# An Antibody Fv Against a Bacterial Helix-Turn-Helix Regulator

Let's begin with the surface the antibody covered. The target was a bacterial helix-turn-helix transcriptional regulator, and the site took in a pair of strands, the loop between them and a neighboring helical patch.

Target sequence: MPDETGHPALDEMELGAMFAALADPLRRQVVLTLAASQDTVRHCSAFDLPVTKATRTHHFRVLRESGLIRQVDCGNARTNRLRWDDLRARFPDLVALLQAEAEAQAAHGTREGAARPDPEATRI

Starting antibody: VH: EVQLVQSGAEVKKPGSSVKVSCKASGGSLKVHPISWVRQAPGQGLEWMGVIEPLDGIRNYAQKFQGRVTITADESTSTAYMELSSLRSEDTAVYYCARLDRDSSTDRYEDYWGQGTLVTVSS VL: NFMLTQPHSVSESPGKTVTISCTRSSGSIDDSYDQWYQQRPGSAPTTVIYDDSNRPSGVPDRFSGSIDSSSNSASLTISGLKTEDEADYYCQSEDASLETWVFGGGTKLTVL

Backbone model:
């Protein structure tokens, strides 16, 4: 089903796999971070995930195989971006949800950054 | 079978530009990233940059920012690396490479072009 | 910006074990994956280790890779050394902040 790089084709993307991928709070935060960023391409190591390198790799594999992200493997580096055009073609309501959640998260963080530090971020 | 065939050796003057081609064969190769690596005579390997042909996304090593342009022509399955403002230090063998990684299945294969010697001499 | 430092050369007898080190000067080796390439004279490189310790198809299991967080280094180990292992070996790592890659300076392995 997935192509030789482990990405589902446009017609093979399934909503259930995307919900399963998004159910995990770390994977959800990765997706929302990509959705909120002006720079939509990031290395796996650029996310501050409190897990081992192997577990980080697993999380990005789940995201890749769900069709939420495009991962580019360029030798020893893997970059990640959201598959926005594909997601808009198949799941426009999911795109709207992800954008709304990313905007809500950014607005919350902006108010907290201006008034007080985010207690969750300062624990890391 | 995946093969990467590069254009032939070139001799260039300082200040000029060179454009090296890398033609890929094999069915789904058009969707795979192509990396460029060079090696000056008697020296080590130096990464230059990469292109993902499907979306045209590019990353360049900071040393080459402003001098390198990596492009792809999907209709001919050919990637190109153009290096401008050549200097004698740019004399090197230039390689293109494709890496097929799937860490979940232990499949990893790399394919390299034969190399293209670019000589920059006054 | 960081450097990867390798010994310039190593040598060992057939059948023995050799280890080639690759020390990262800044940033944690635990934050990115390391690769190892083999290059014979006149040939393009080939990958012998990816993702710190995995072998591509066709690479014999006598090639192994590891990392050591305390020394901030990667290592390529070749056991049961054969004359065809004589080559230059390069480590490579990622600079995540610049989205670029850095090669080590290379190590010439001689099998005597």
């Amino acid at each position: 089903m997935p192509d030789e790089t482990g990405h589902p084709a446009l017609d093979e993307m399934e909503l259930g796999a995307m919900f399963a991928a998004l159910a995990d709070p770390l994977r959800r935060q990765v997706v929302l971070t990509l959705a909120a960023s002006q720079d939509t391409v990031r290395h796996c190591s650029a996310f501050d995930l409190p897990v081992t390198k192997a577990t980080r790799t697993h999380h990005f594999r789940v995201l890749r195989e769900s069709g939420l992200i495009r991962q580019v493997d360029c030798g020893n580096a893997r970059t990640n971006r959201l598959r926005w055009d594909d997601l808009r073609a198949r799941f426009p309501d999911l795109v709207a949800l992800l954008q709304a959640e990313a905007e809500a998260q950014a607005a919350h963080g902006t108010r907290e950054g201006a008034a007080r530090p985010d207690p969750e971020a300062t624990r890391i | 079978e995946v093969q990467l065939v590069q254009s032939g050796a070139e001799v260039k003057k300082p200040g000029s530009s060179v454009k090296v081609s890398c033609k890929a064969s094999g069915g789904s190769l058009k969707v795979h990233p192509i990396s460029w690596v060079r090696q000056a005579p008697g020296q080590g390997l130096e990464w230059m940059g990469v292109i993902e042909p499907l979306d045209g996304i590019r990353n360049y090593a900071q040393k080459f920012q402003g001098r390198v342009t990596i492009t792809a022509d999907e209709s001919t399955s050919t990637a190109y690396m153009e290096l401008s403002s050549l200097r004698s230090e740019d004399t090197a063998v230039y390689y293109c490479a494709r890496l097929d990684r799937d860490s979940s299945t232990d499949r990893y294969e790399d394919y390299w072009g034969q190399g293209t010697l670019v000589t920059v001499s006054s | 910006n960081f450097m990867l430092t390798q010994p310039h050369s190593v040598s060992e007898s057939p059948g023995k074990t050799v280890t080639i080190s690759c020390t990262r000067s800044s940033g944690s080796i635990d934050d990115s994956y390391d690769q190892w390439y083999q290059q014979r004279p006149g040939s393009a490189p080939t990958t012998v280790i990816y993702d710190d310790s995995n072998r591509p198809s066709g690479v014999p299991d006598r090639f192994s890779g590891s990392i050591d967080s305390s020394s901030n280094s990667a290592s390529l180990t070749i056991s049961g050394l054969k004359t065809e292992d004589e080559a230059d070996y390069y480590c490579q790592s990622e600079d995540a902040s610049l989205e670029t890659w850095v090669f080590g300076g290379g190590t010439k392995l001689t099998v005597l």

Every structure here was computed, and every verdict on binding was a prediction from a modelled interface score, with nothing measured. Numbering runs sequentially along each chain, without an antibody scheme.

At the start, the heavy chain lay over target V72 through G75 and formed salt bridges with target D73 and R81. The light chain met target H43, N76 and A77, along with the helix bearing K53, R56 and T57. Each mutant was made from the best design so far, which I'll call the parent, and compared with it.

## The target's N-terminal segment, helix and strands

We start with heavy-chain S103A and light-chain S32Q, which together were predicted to boost binding. The heavy-chain serine had made no steady contact, whereas alanine rested against target T5 and shared a backbone hydrogen bond with E4. The longer light-chain glutamine kept the backbone bond to target K53 and reached S45 too. Either edit could have helped, and both were carried forward.

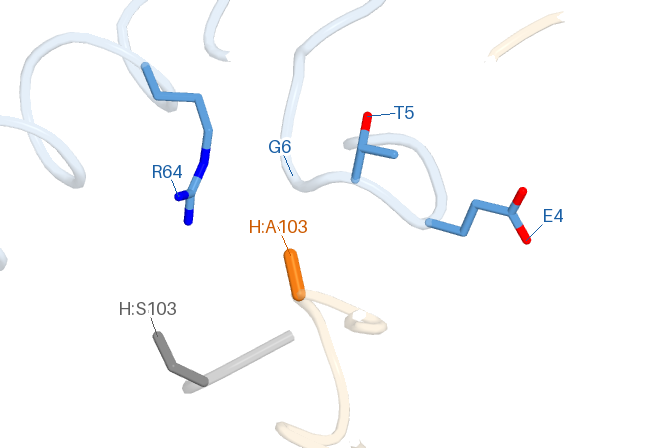
Heavy-chain S103A near target E4, T5 and R64, with the old binder laid onto the new pose, the old side chain gray, the new one orange and target residues blue. In every panel, a dashed line is a polar contact in that particular model; the text follows the consensus of the predictions, so the two can differ.

With heavy-chain L99I and light-chain Y33I, the mutant scored far below the parent. The leucine had touched target G75, and the tyrosine had hydrogen-bonded to target K53, T57 and N76. The mutant could not be placed reliably, so I can only suspect that losing the tyrosine's ring and hydroxyl mattered.

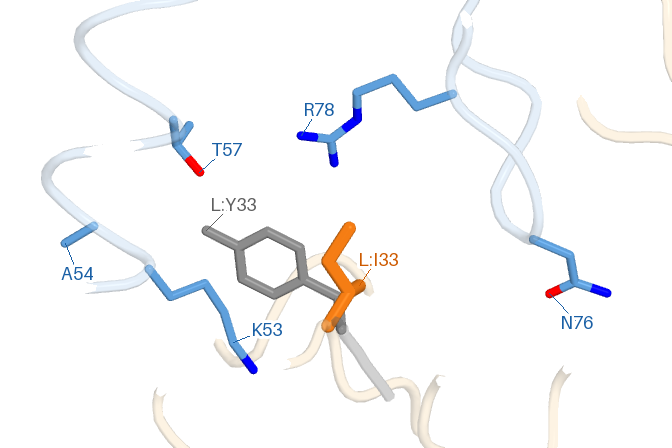
Light-chain Y33I beside target K53, T57 and N76.

Next came heavy-chain P33I and light-chain Q32Y, and the modelled interface deteriorated. Isoleucine kept proline's packing against target V72 and C74 and added D73. Tyrosine leaned on target H43 but gave up the hydrogen bond to S45, while heavy-chain A103 lost its bond to target E4. The new packing apparently did not repay those losses, and the parent stayed.

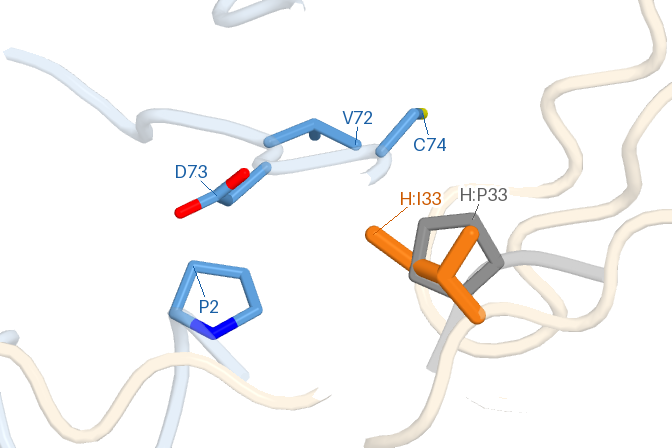
Heavy-chain P33I with target V72, D73 and C74.

## The loop between the strands

The mutant carrying light-chain E94F and W101Q was predicted to bind better. Phenylalanine lost glutamate's hydrogen bond to target H43 but still lay against H43 and A77. Glutamine exchanged tryptophan's contacts with target C74 for a hydrogen bond to N76. A nonpolar ring plausibly suited the first spot and a slimmer amide the second, though I cannot divide the credit. Both edits joined the parent.

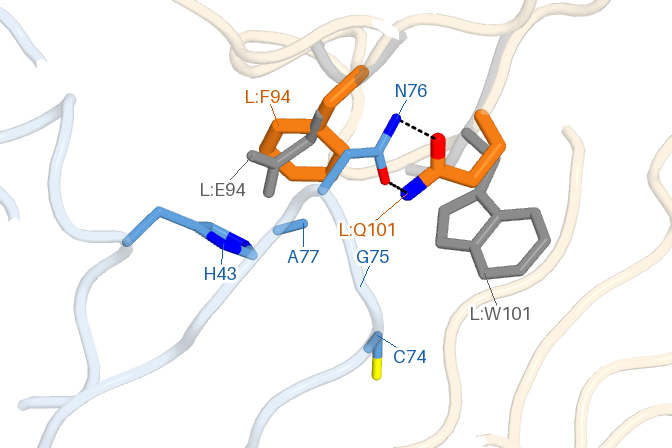
Light-chain E94F and W101Q around target H43, C74, N76 and A77.

Heavy-chain L99D and R101S were predicted to diminish binding sharply. The leucine had been packing against target D73 and C74, and aspartate instead bonded to the backbone of G75. Serine reduced arginine's salt bridge with target D73 to a hydrogen bond. Removing a positive charge and adding a negative one near that acidic residue was probably costly, and neither edit was kept.

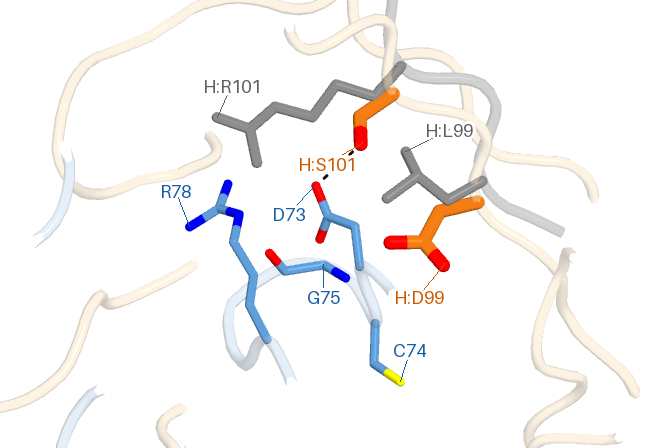
Heavy-chain L99D and R101S beside target D73, C74, G75 and R78.

What about light-chain I29V with F94P? That mutant was inferior by the score. Valine preserved the backbone bond to target K53, while proline sat against target N76 and A77, leaving H43 to light-chain A96. Losing the aromatic ring seemed the likelier cause, although some heavy-chain packing on the target's strands also disappeared.

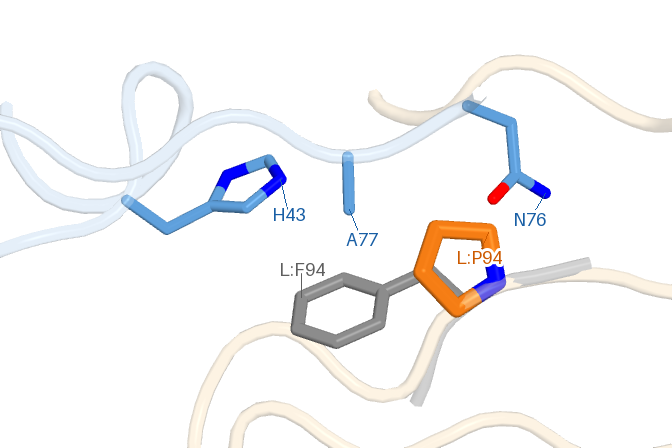
Light-chain F94P with target H43, N76 and A77.

## The helical patch and the charged edges

Light-chain D30I and Y33F gave a mutant predicted to bind worse. Position 30 only grazed target K53 with either side chain. Phenylalanine still packed against target K53 and N76, but the tyrosine's hydrogen bonds were gone, including those to T57 and the K53 backbone. That pointed to the missing hydroxyl.

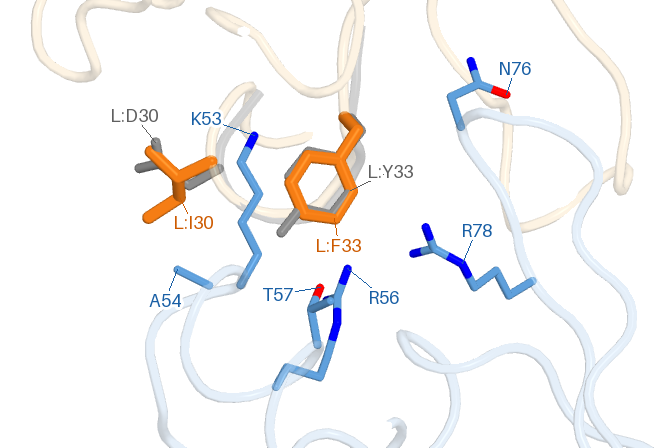
Light-chain D30I and Y33F near target K53, R56, T57 and N76.

With heavy-chain V31D and D100Y, the modelled interface improved. Neither old residue had held a lasting contact in the parent. Now aspartate formed a salt bridge with target R70, and tyrosine packed against target E4 and hydrogen-bonded to it. Elsewhere, heavy-chain E52 regained its salt bridge to target R81, while light-chain D51 lost its own to target R78. Both edits seemed to suit the local charge, and both went forward.

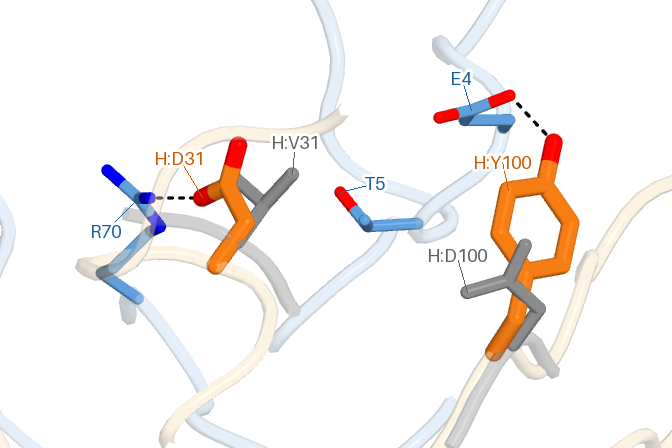
Heavy-chain V31D and D100Y with target E4, T5 and R70.

Heavy-chain Y100G, paired with light-chain Q32E, scored below this new parent. Glycine let go of target E4 and merely brushed D73 and G75. Glutamate kept glutamine's bonds to target S45 and K53. The missing tyrosine was the more visible explanation, though the added charge could have contributed.

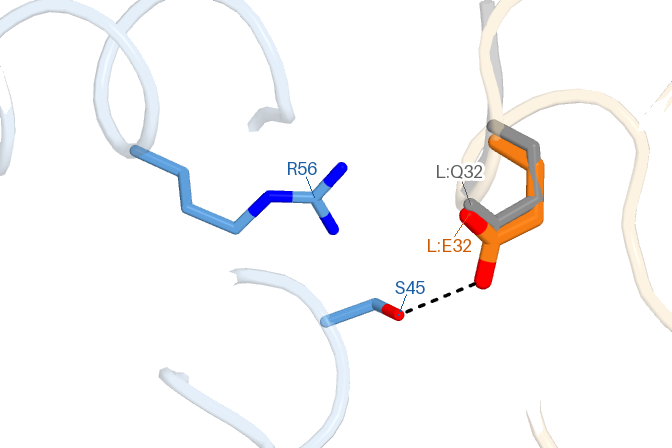
Light-chain Q32E near target S45 and R56.

Combining heavy-chain A103D with light-chain Y33F was predicted to diminish binding. Aspartate traded the backbone bond to target E4 for salt bridges with R64 and R78. Phenylalanine again lacked the hydrogen bonds to target T57 and the K53 backbone. Notice that Y33F had now fared poorly with different partners, which strengthened the case for the hydroxyl without isolating it.

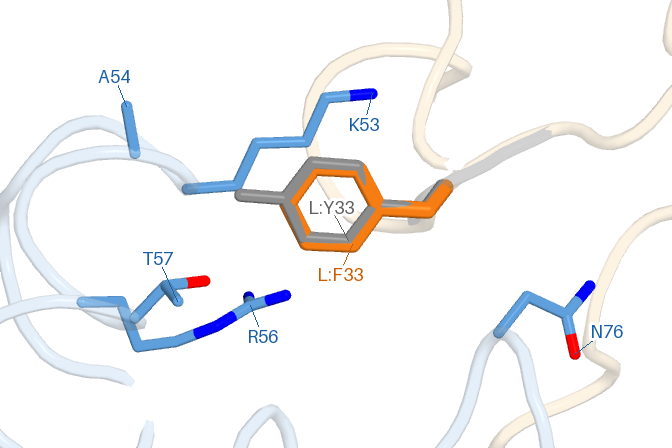
Light-chain Y33F among target K53, A54, T57 and N76.

## Around target H43 and E4

Light-chain D31Q and F94H made a mutant far inferior by the score. Glutamine kept the backbone bond to target R56 and added a hydrogen bond to the same residue. Histidine lay against target H43 and A77 just as phenylalanine had. The contacts did not explain the drop, although burying a more polar ring may have carried a cost.

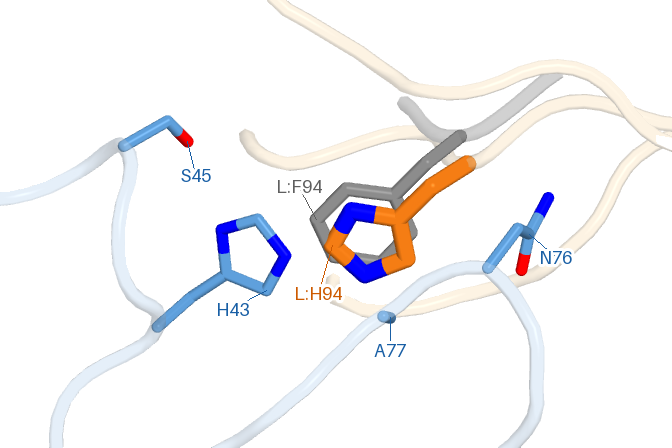
Light-chain F94H beside target H43, S45, N76 and A77.

Light-chain D31Q then appeared with heavy-chain A103N, and this mutant scored about level with the parent. Glutamine repeated its bonds to target R56. Asparagine retained the backbone bond to target E4 and added contacts with T5 and R64, for no clear benefit, so the parent stood. Since D31Q was tolerated here, suspicion for the previous result fell mainly on light-chain F94H.

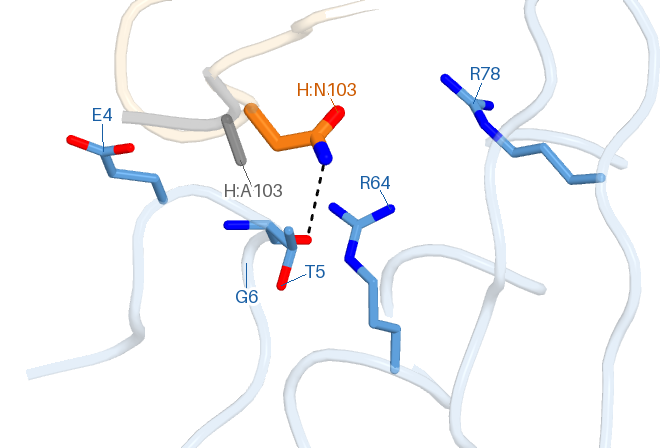
Heavy-chain A103N near target E4, T5, R64 and R78.

The mutant with heavy-chain D102E and light-chain F94Y was predicted to bind worse. The aspartate had packed against target E4 despite their like charges, whereas glutamate hardly reached it. Tyrosine retained the packing on target H43 and A77, and heavy-chain E52 lost its salt bridge to target R81. A more polar ring may again have been unwelcome, but the heavy-chain losses offered another explanation.

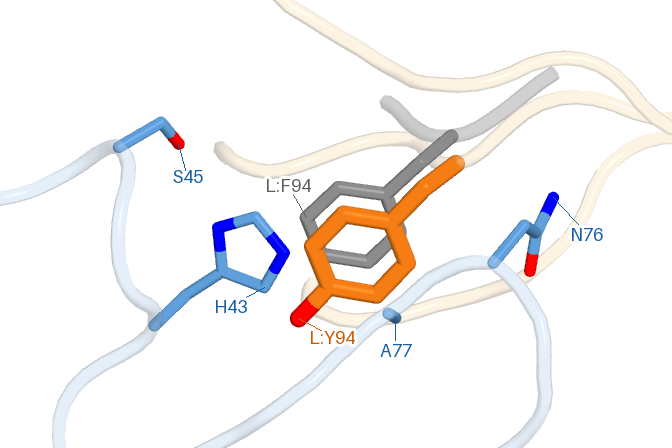
Light-chain F94Y with target H43, S45, N76 and A77.

After light-chain D30Y and E99R, the modelled interface deteriorated greatly. Tyrosine gained packing and a backbone bond at target K53, but neighboring light-chain I29 lost its bond there. Arginine abandoned glutamate's contact with target H43 and only skimmed V41, and the bridge from heavy-chain E52 to target R81 vanished. Shedding acidic residues and adding a basic one may have been a poor match for a site rich in arginine.

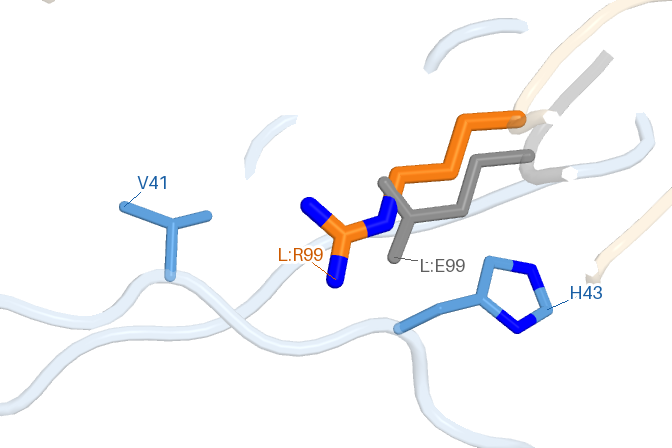
Light-chain E99R near target V41 and H43.

## The whole interface

The best design overall therefore carried heavy-chain V31D, D100Y and S103A with light-chain S32Q, E94F and W101Q. It scored far above the starting antibody, and its interface was predicted with confidence.

Final antibody: VH: EVQLVQSGAEVKKPGSSVKVSCKASGGSLKDHPISWVRQAPGQGLEWMGVIEPLDGIRNYAQKFQGRVTITADESTSTAYMELSSLRSEDTAVYYCARLYRDASTDRYEDYWGQGTLVTVSS VL: NFMLTQPHSVSESPGKTVTISCTRSSGSIDDQYDQWYQQRPGSAPTTVIYDDSNRPSGVPDRFSGSIDSSSNSASLTISGLKTEDEADYYCQSFDASLETQVFGGGTKLTVL

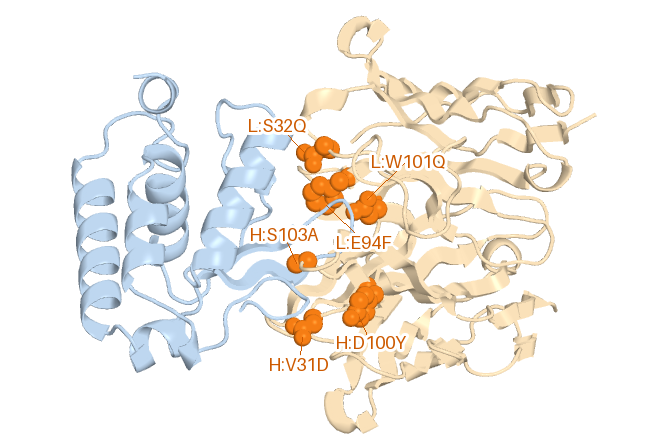
The whole final complex, with the target pale blue, the binder pale orange and the side chains that differ from the start as orange spheres.

So what did this target want? The edits came in pairs, so each preference is an inference. In the light chain, the predictions favored tyrosine at 33, hydrogen-bonding to target K53 and T57, and glutamines at 32 and 101, reaching target S45 and N76. At light-chain 94 they favored a nonpolar aromatic ring against target H43 and A77.

In the heavy chain, they favored complementary charges along the strands: acids at 31, 52 and 55 facing target R70 and R81, and arginine at 101 facing target D73, with leucine at 99 alongside. Near target E4, they favored tyrosine at heavy-chain 100 and a residue at 103 that kept the backbone bond, as alanine and asparagine did.

The predictions went against mutants that removed the hydroxyl at light-chain 33, put proline or a more polar ring at light-chain 94, reversed the charge at light-chain 99 or made the binder more negative beside target D73. Extra contacts alone were no guarantee, especially when established hydrogen bonds were lost in exchange.